The target is a putative Se/S carrier protein-like domain-containing protein from Paraclostridium.

Target sequence: MNEMYIVAFNSTHHAIRTDKVLNEKDLKVTTLPTPREISSSCGISVRFLKEDMDVVVESLEENEILYHGIFKVNRVAGGQKEVTKLR

Starting binder: DPERDRLIDALWDKLFDIEEAVEEGDISTAKRLFTSFKSIARRAFAVVPREEDDGDVDEELREAYERFARRLIRFVEARIERAERRLRSR

The two are predicted to dock like this:
């Protein structure tokens, strides 16, 4: 099953900082344009691996980085994206 | 902006297509999809600043968005390469 996990932001500076912090921890992360289904004011999200969820959340809290939300993104039958807010 | 929306949707569709090909072990399809993915990724990141609609994007933001596109492209390439190595070691 194909699913992806992202944190979305309302500030590009927070997205940039998150990308830097998580790369310094050697996590496998990248940036993506935020899915249209998410109403955030910044169009950039950071993708991370499911197994790294706890480390990602801890890192955001430890560094006091504000974020819009954490979402699971998957494709359902028929090719439509399904976006689920986890935090 | 409908054109931006189509580019973002196309990027996500292609990303899922590549992931499915990788999971099925279809490396040749993943590589073919990756070729078009690179163009889509660069175009999608290029339109994000235009949605802010004040006409001005500072140099730092532009450079960051170009870096984001390159990082995404390398991330997907590495994922395909890891999958290819796993199949060849079987």
């Amino acid at each position: 099953m194909n699913e992806m996990y992202i944190v979305a932001f309302n500030s590009t500076h927070h997205a940039i900082r998150t990308d830097k912090v998580l790369n310094e921890k050697d996590l496998k992360v990248t940036t993506l344009p935020t899915p249209r289904e998410i109403s955030s004011s910044c169009g950039i999200s950071v993708r991370f691996l499911k197994e790294d969820m706890d480390v990602v959340v801890e890192s955001l809290e430890e560094n006091e980085i504000l974020y819009h939300g954490i979402f699971k993104v998957n494709r359902v039958a028929g090719g439509q994206k399904e976006v689920t807010k986890l935090r | 902006d409908p054109e931006r929306d189509r580019l973002i949707d196309a990027l996500w569709d292609k990303l899922f297509d590549i992931e499915e090909a990788v999971e099925e072990g279809d490396i040749s399809t993943a590589k073919r999809l990756f070729t078009s993915f690179k163009s889509i990724a660069r175009r999608a990141f290029a339109v994000v600043p235009r949605e802010e609609d004040d006409g001005d994007v500072d140099e730092e933001l532009r450079e960051a968005y170009e870096r984001f596109a390159r990082r995404l492209i390398r991330f997907v390439e590495a994922r395909i390469e890891r999958a290819e190595r796993r199949l060849r070691s079987r």

All structures and changes in binding described here are computer predictions, not measurements.

Q: Does L15I, in the binder's first helix, raise predicted binding?

A: It doesn't; predicted binding is flat. Isoleucine rests against the target's M4 and L32 just as leucine does, so either greasy side chain seems to suit this patch. The starting binder remains the parent sequence.

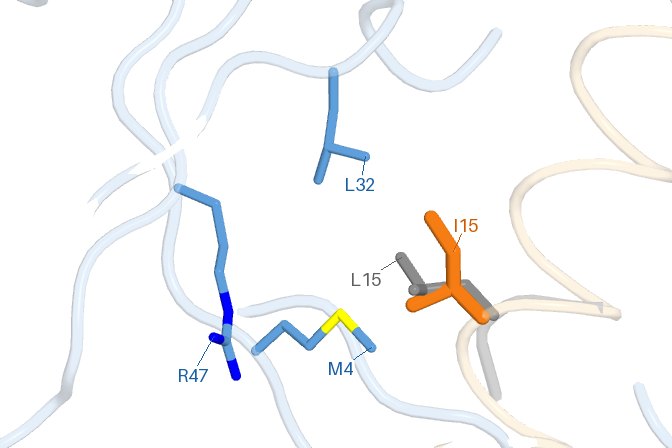
L15I beside the target's M4, L32 and R47, with the old side chain gray, the new one orange and target residues blue. Here and below, any dashes link polar atoms that lie close in one sampled model; some don't hold up in repeat predictions, and the text doesn't count them.

Q: What is the expected effect of F16I/L72I?

A: Essentially none, and neither edit is kept. In helix 1, F16 spreads across the target's N2, M4, V73, N74, R75 and K81, while the smaller isoleucine reaches only M4, R75 and K81. In helix 3, the new I72 keeps the target's L32 and adds T30. Losses and gains may cancel.

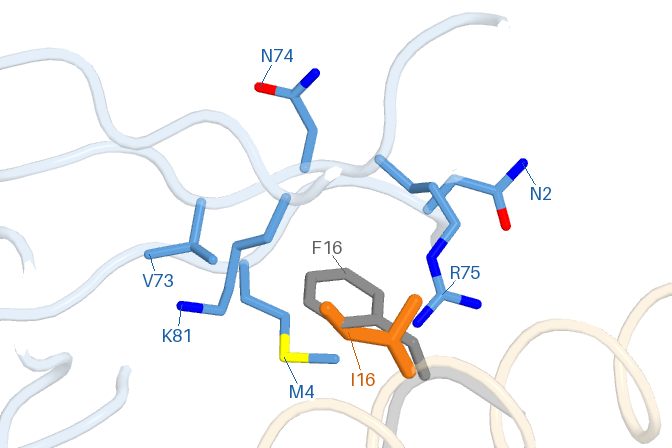
F16I with the target's N2, M4, V73, N74, R75 and K81.

Q: Does E23K help or harm?

A: Neither, in the prediction, so E23 stays. Both side chains only graze the target's M1 and N2 from helix 1, which probably explains why reversing the charge matters so little.

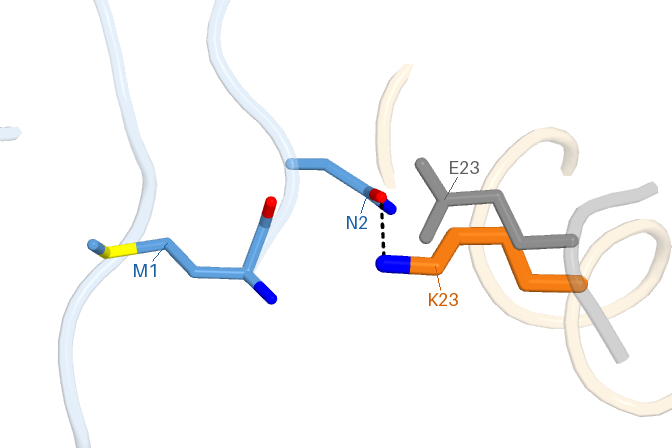
E23K near the target's M1 and N2.

Q: Does E19Q increase binding?

A: No, modelled binding holds level, and the edit is dropped. E19, in helix 1, brushes the target's N2 and M4, whereas glutamine's amide hydrogen bonds to N2 and R47. The binder's L15 and F45 each lose some packing, perhaps offsetting that.

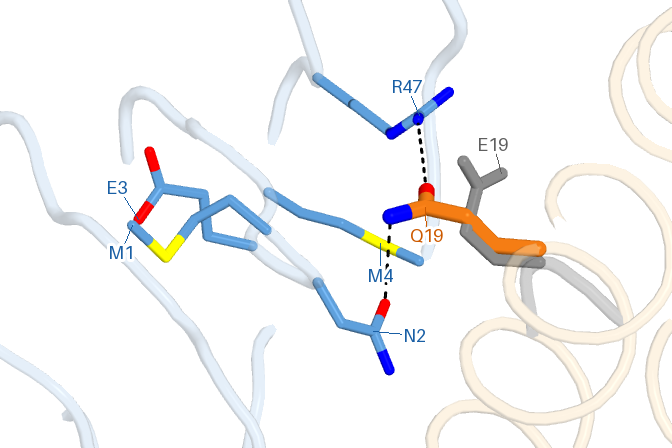
E19Q with the target's M1, N2, E3, M4 and R47.

Q: What should we expect from F75W?

A: No real change in predicted binding. F75, in helix 3, lies on the target's V29 and T30, and the larger tryptophan lies on T30 and R47. Trading one neighbor for another brings no evident gain, and F75 stays.

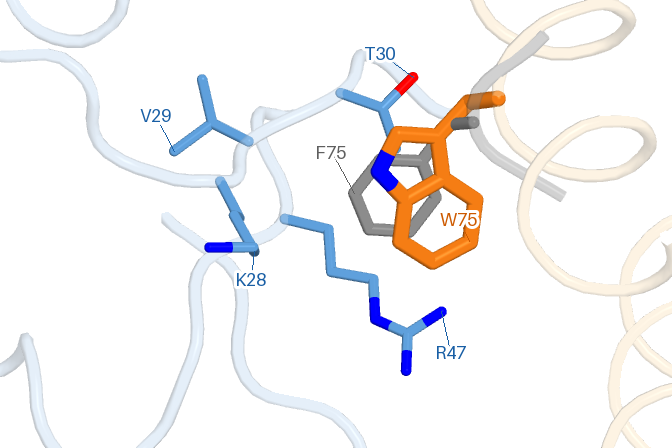
F75W against the target's K28, V29, T30 and R47.

Q: Is F45K a help or a hindrance?

A: Neither, as computed. F45, in helix 2, sits on the target's hydrophobic L32, P33 and I44, while the charged lysine finds no stable partner. The binder's R50 may compensate by hydrogen bonding to the backbone of target S40 and touching G43. The parent sequence keeps F45.

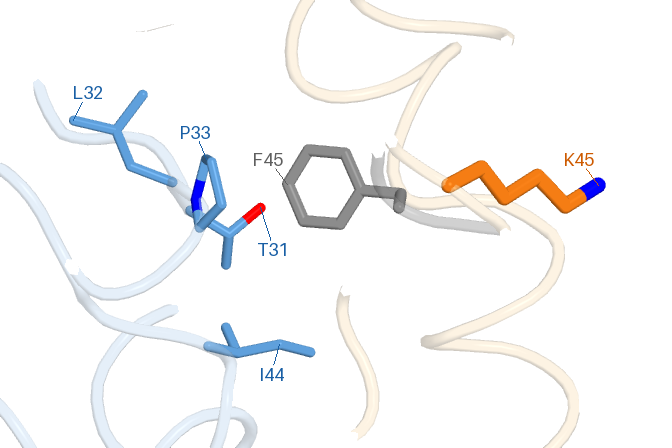
F45K near the target's T31, L32, P33 and I44.

Q: Does D9Y/D17Y strengthen binding?

A: It doesn't; the prediction is about the same. In helix 1, D9 forms salt bridges with the target's R36 and K81, and D17 with R75. The uncharged tyrosines only skim the surface, and the binder's D13 switches from R75 to K81. These bridges appear dispensable, though both aspartates stay.

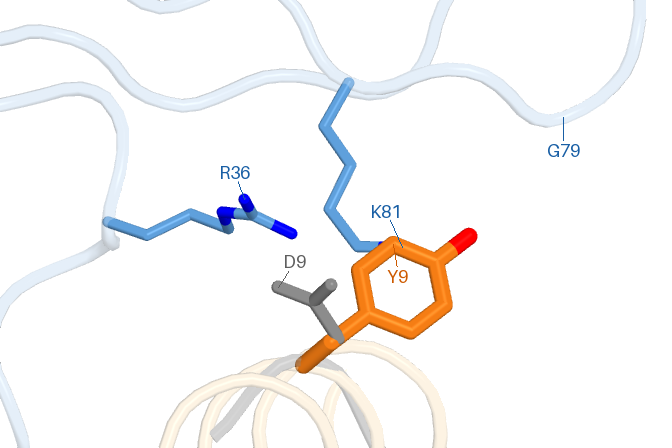
D9Y with the target's R36, G79 and K81.

Q: What is L72A expected to do?

A: It is expected to enhance binding. Leucine leans on the target's L32; with alanine that contact goes, and a backbone hydrogen bond to T30 appears. The binder's W12 also reaches target I6, and its R82 meets K28. A smaller side chain plausibly lets helix 3 settle closer to the target's strand. This variant becomes the parent sequence.

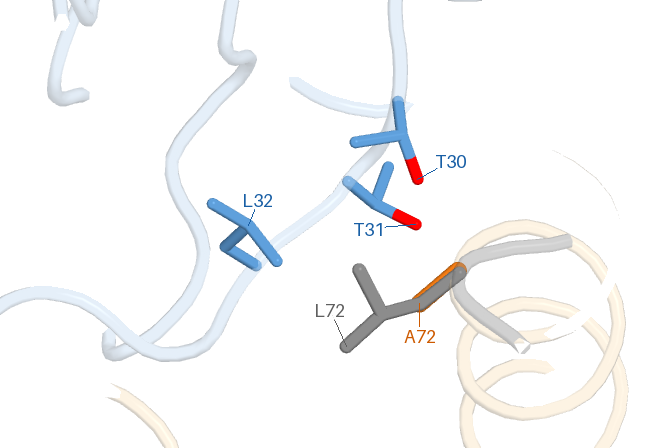
L72A beside the target's T30, T31 and L32.

Q: Does D17E/V48R help or hurt?

A: Neither, according to the prediction. The longer glutamate loses D17's salt bridge to the target's R75. In helix 2, valine touches the target's P33 and G43, but arginine makes no lasting contact. Neither interaction looks essential, and the parent sequence is unchanged.

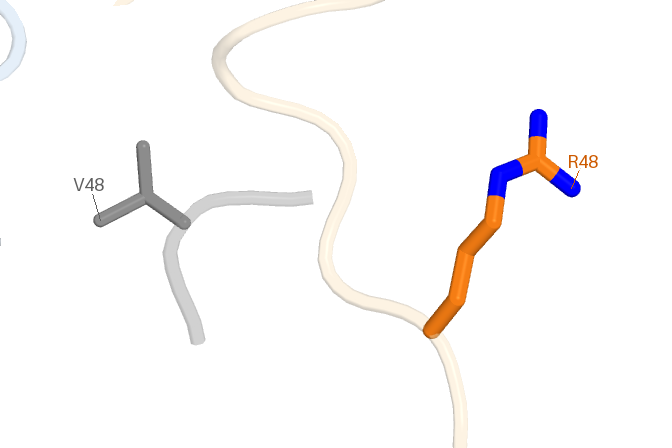
V48R, with the old binder laid onto the new pose and no target residue close enough to draw.

Q: Does L61N raise binding?

A: No, computed binding is flat. L61, in helix 3, nestles against the target's T12, which the polar asparagine hardly reaches. The binder's D9 and W12 also shed a little packing. L61 seems to contribute little, but it stays.

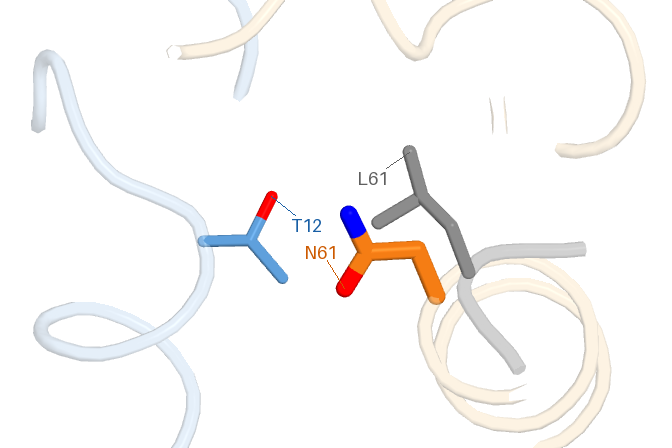
L61N next to the target's T12.

Q: What is the expected effect of A72Y?

A: It is expected to diminish binding sharply. Tyrosine presses on the target's T30 and L32, and the backbone hydrogen bond disappears. So do the binder's W12 contact with target I6, L15's with L32 and R82's with K28. The ring probably props the two proteins apart, fitting a preference for alanine over leucine here. A72 stays.

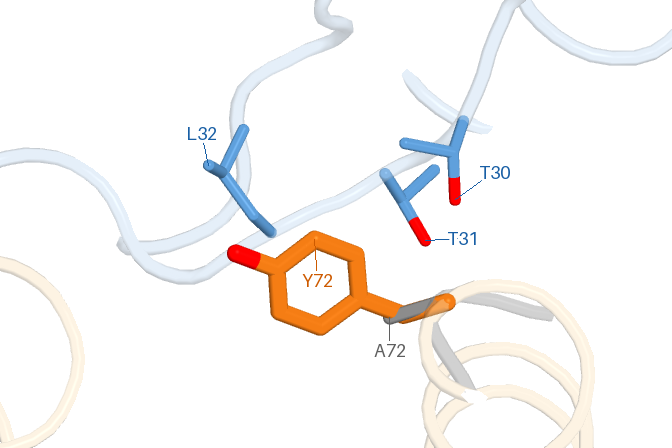
A72Y against the target's T30, T31 and L32.

Q: Does E20R help or harm?

A: Neither, really, as modelled. A salt bridge from helix 1 to the target's R75 gives way to two positive charges close together. Long, flexible side chains may soften the repulsion. The edit is not kept.

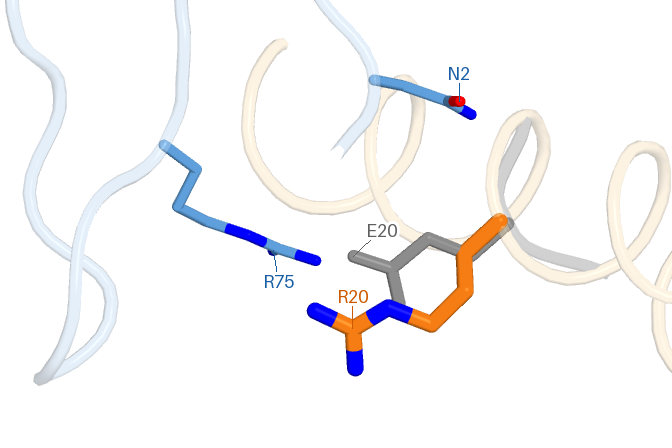
E20R with the target's N2 and R75.

Q: Does L11I/R82F improve binding?

A: It doesn't; predicted binding barely moves. Isoleucine preserves leucine's contact with the target's P33 from helix 1. Late in helix 3, R82 touches the like-charged target K28, and phenylalanine removes both the repulsion and the contact, perhaps an even trade. Both edits are set aside.

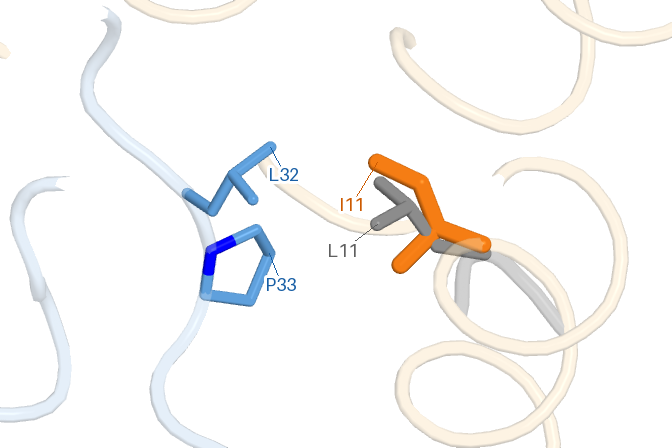
L11I by the target's L32 and P33.

Q: What should D5E/W12R, both in helix 1, do to binding?

A: The pair is expected to weaken it, and is dropped. E5 keeps D5's contact with the target's R36 and adds a hydrogen bond to its backbone. W12 covers the target's M4, I6, L32, P35, V73 and K81 and hydrogen bonds to the backbone of P33; arginine retains only P35 and K81. The binder's D9 also lets go of R36. Replacing a broad ring with a charge in this mostly hydrophobic pocket is the likelier cause, though neither edit is tested alone.

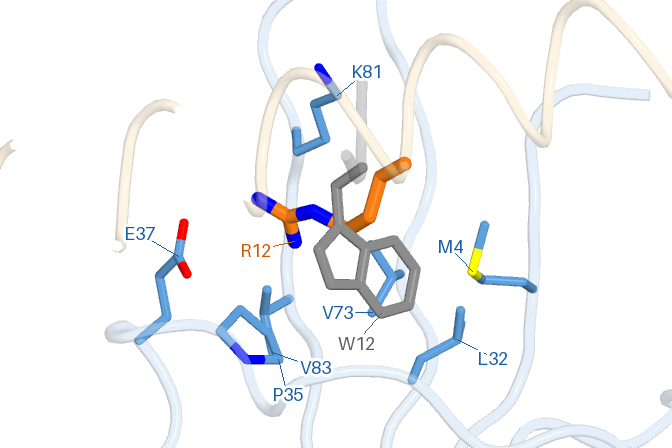
W12R among the target's M4, L32, P35, E37, V73, K81 and V83.

Q: Does I8V/F75Y help or harm?

A: It helps, in the prediction, and becomes the parent sequence. In helix 1, valine touches the target's P33 just as isoleucine does. Tyrosine lies on the target's K28, V29, T30 and R47, the same neighbors F75 has at this stage. The contacts don't explain the gain, and neither edit can be credited separately.

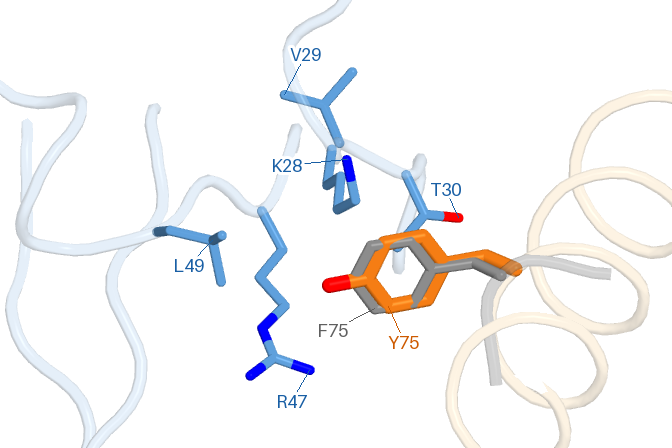
F75Y with the target's K28, V29, T30, R47 and L49.

Q: Does D17P raise binding?

A: No, it lowers predicted binding, so D17 stays. The binder's D17 and D13 both lose their salt bridges to the target's R75. Yet D9Y/D17Y loses those too at no apparent cost, and the variant with E17 also holds level. More likely proline, which cannot donate a backbone hydrogen bond, distorts helix 1 beside F16.

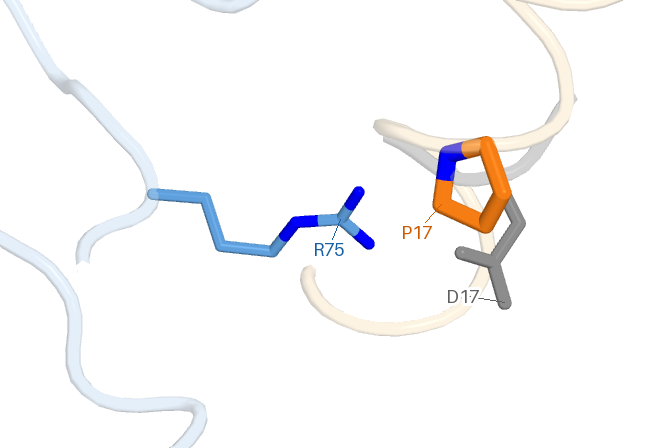
D17P near the target's R75.

The best design overall carries I8V/L72A/F75Y. It is predicted to bind better than the starting binder, with a confidently modelled interface.

Final binder: DPERDRLVDALWDKLFDIEEAVEEGDISTAKRLFTSFKSIARRAFAVVPREEDDGDVDEELREAYERFARRAIRYVEARIERAERRLRSR

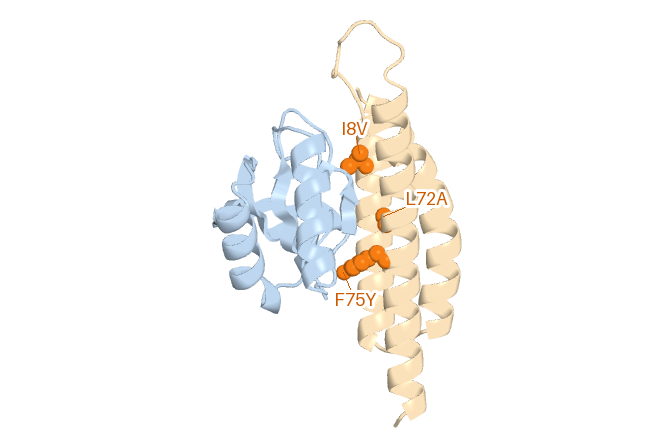
The whole final complex, with the target pale blue, the binder pale orange and the side chains that differ from the start as orange spheres.

So what does this target want? The predictions favor an intact helix 1 that lays hydrophobic side chains on the target's M4, L32, P33 and V73. W12 appears to be the anchor, flanked by V8, L11, L15 and F16, where modest hydrophobic swaps are tolerated. On helix 3, they favor a small residue at position 72, opposite the target's T30 to L32. Nearby, F68 covers the target's I16 and I44, although it is never varied, and an aromatic ring at 75 lies across K28 to T30, with tyrosine favored in combination with V8.

The binder's acidic D9, D13, D17 and E20 complement the target's R36, R75 and K81, but their salt bridges seem to count for little individually. Positions 23, 45, 48, 61 and 82 also look forgiving. The predictions argue against a bulky ring at 72 above all, and also against proline at 17 and, probably, arginine in place of W12.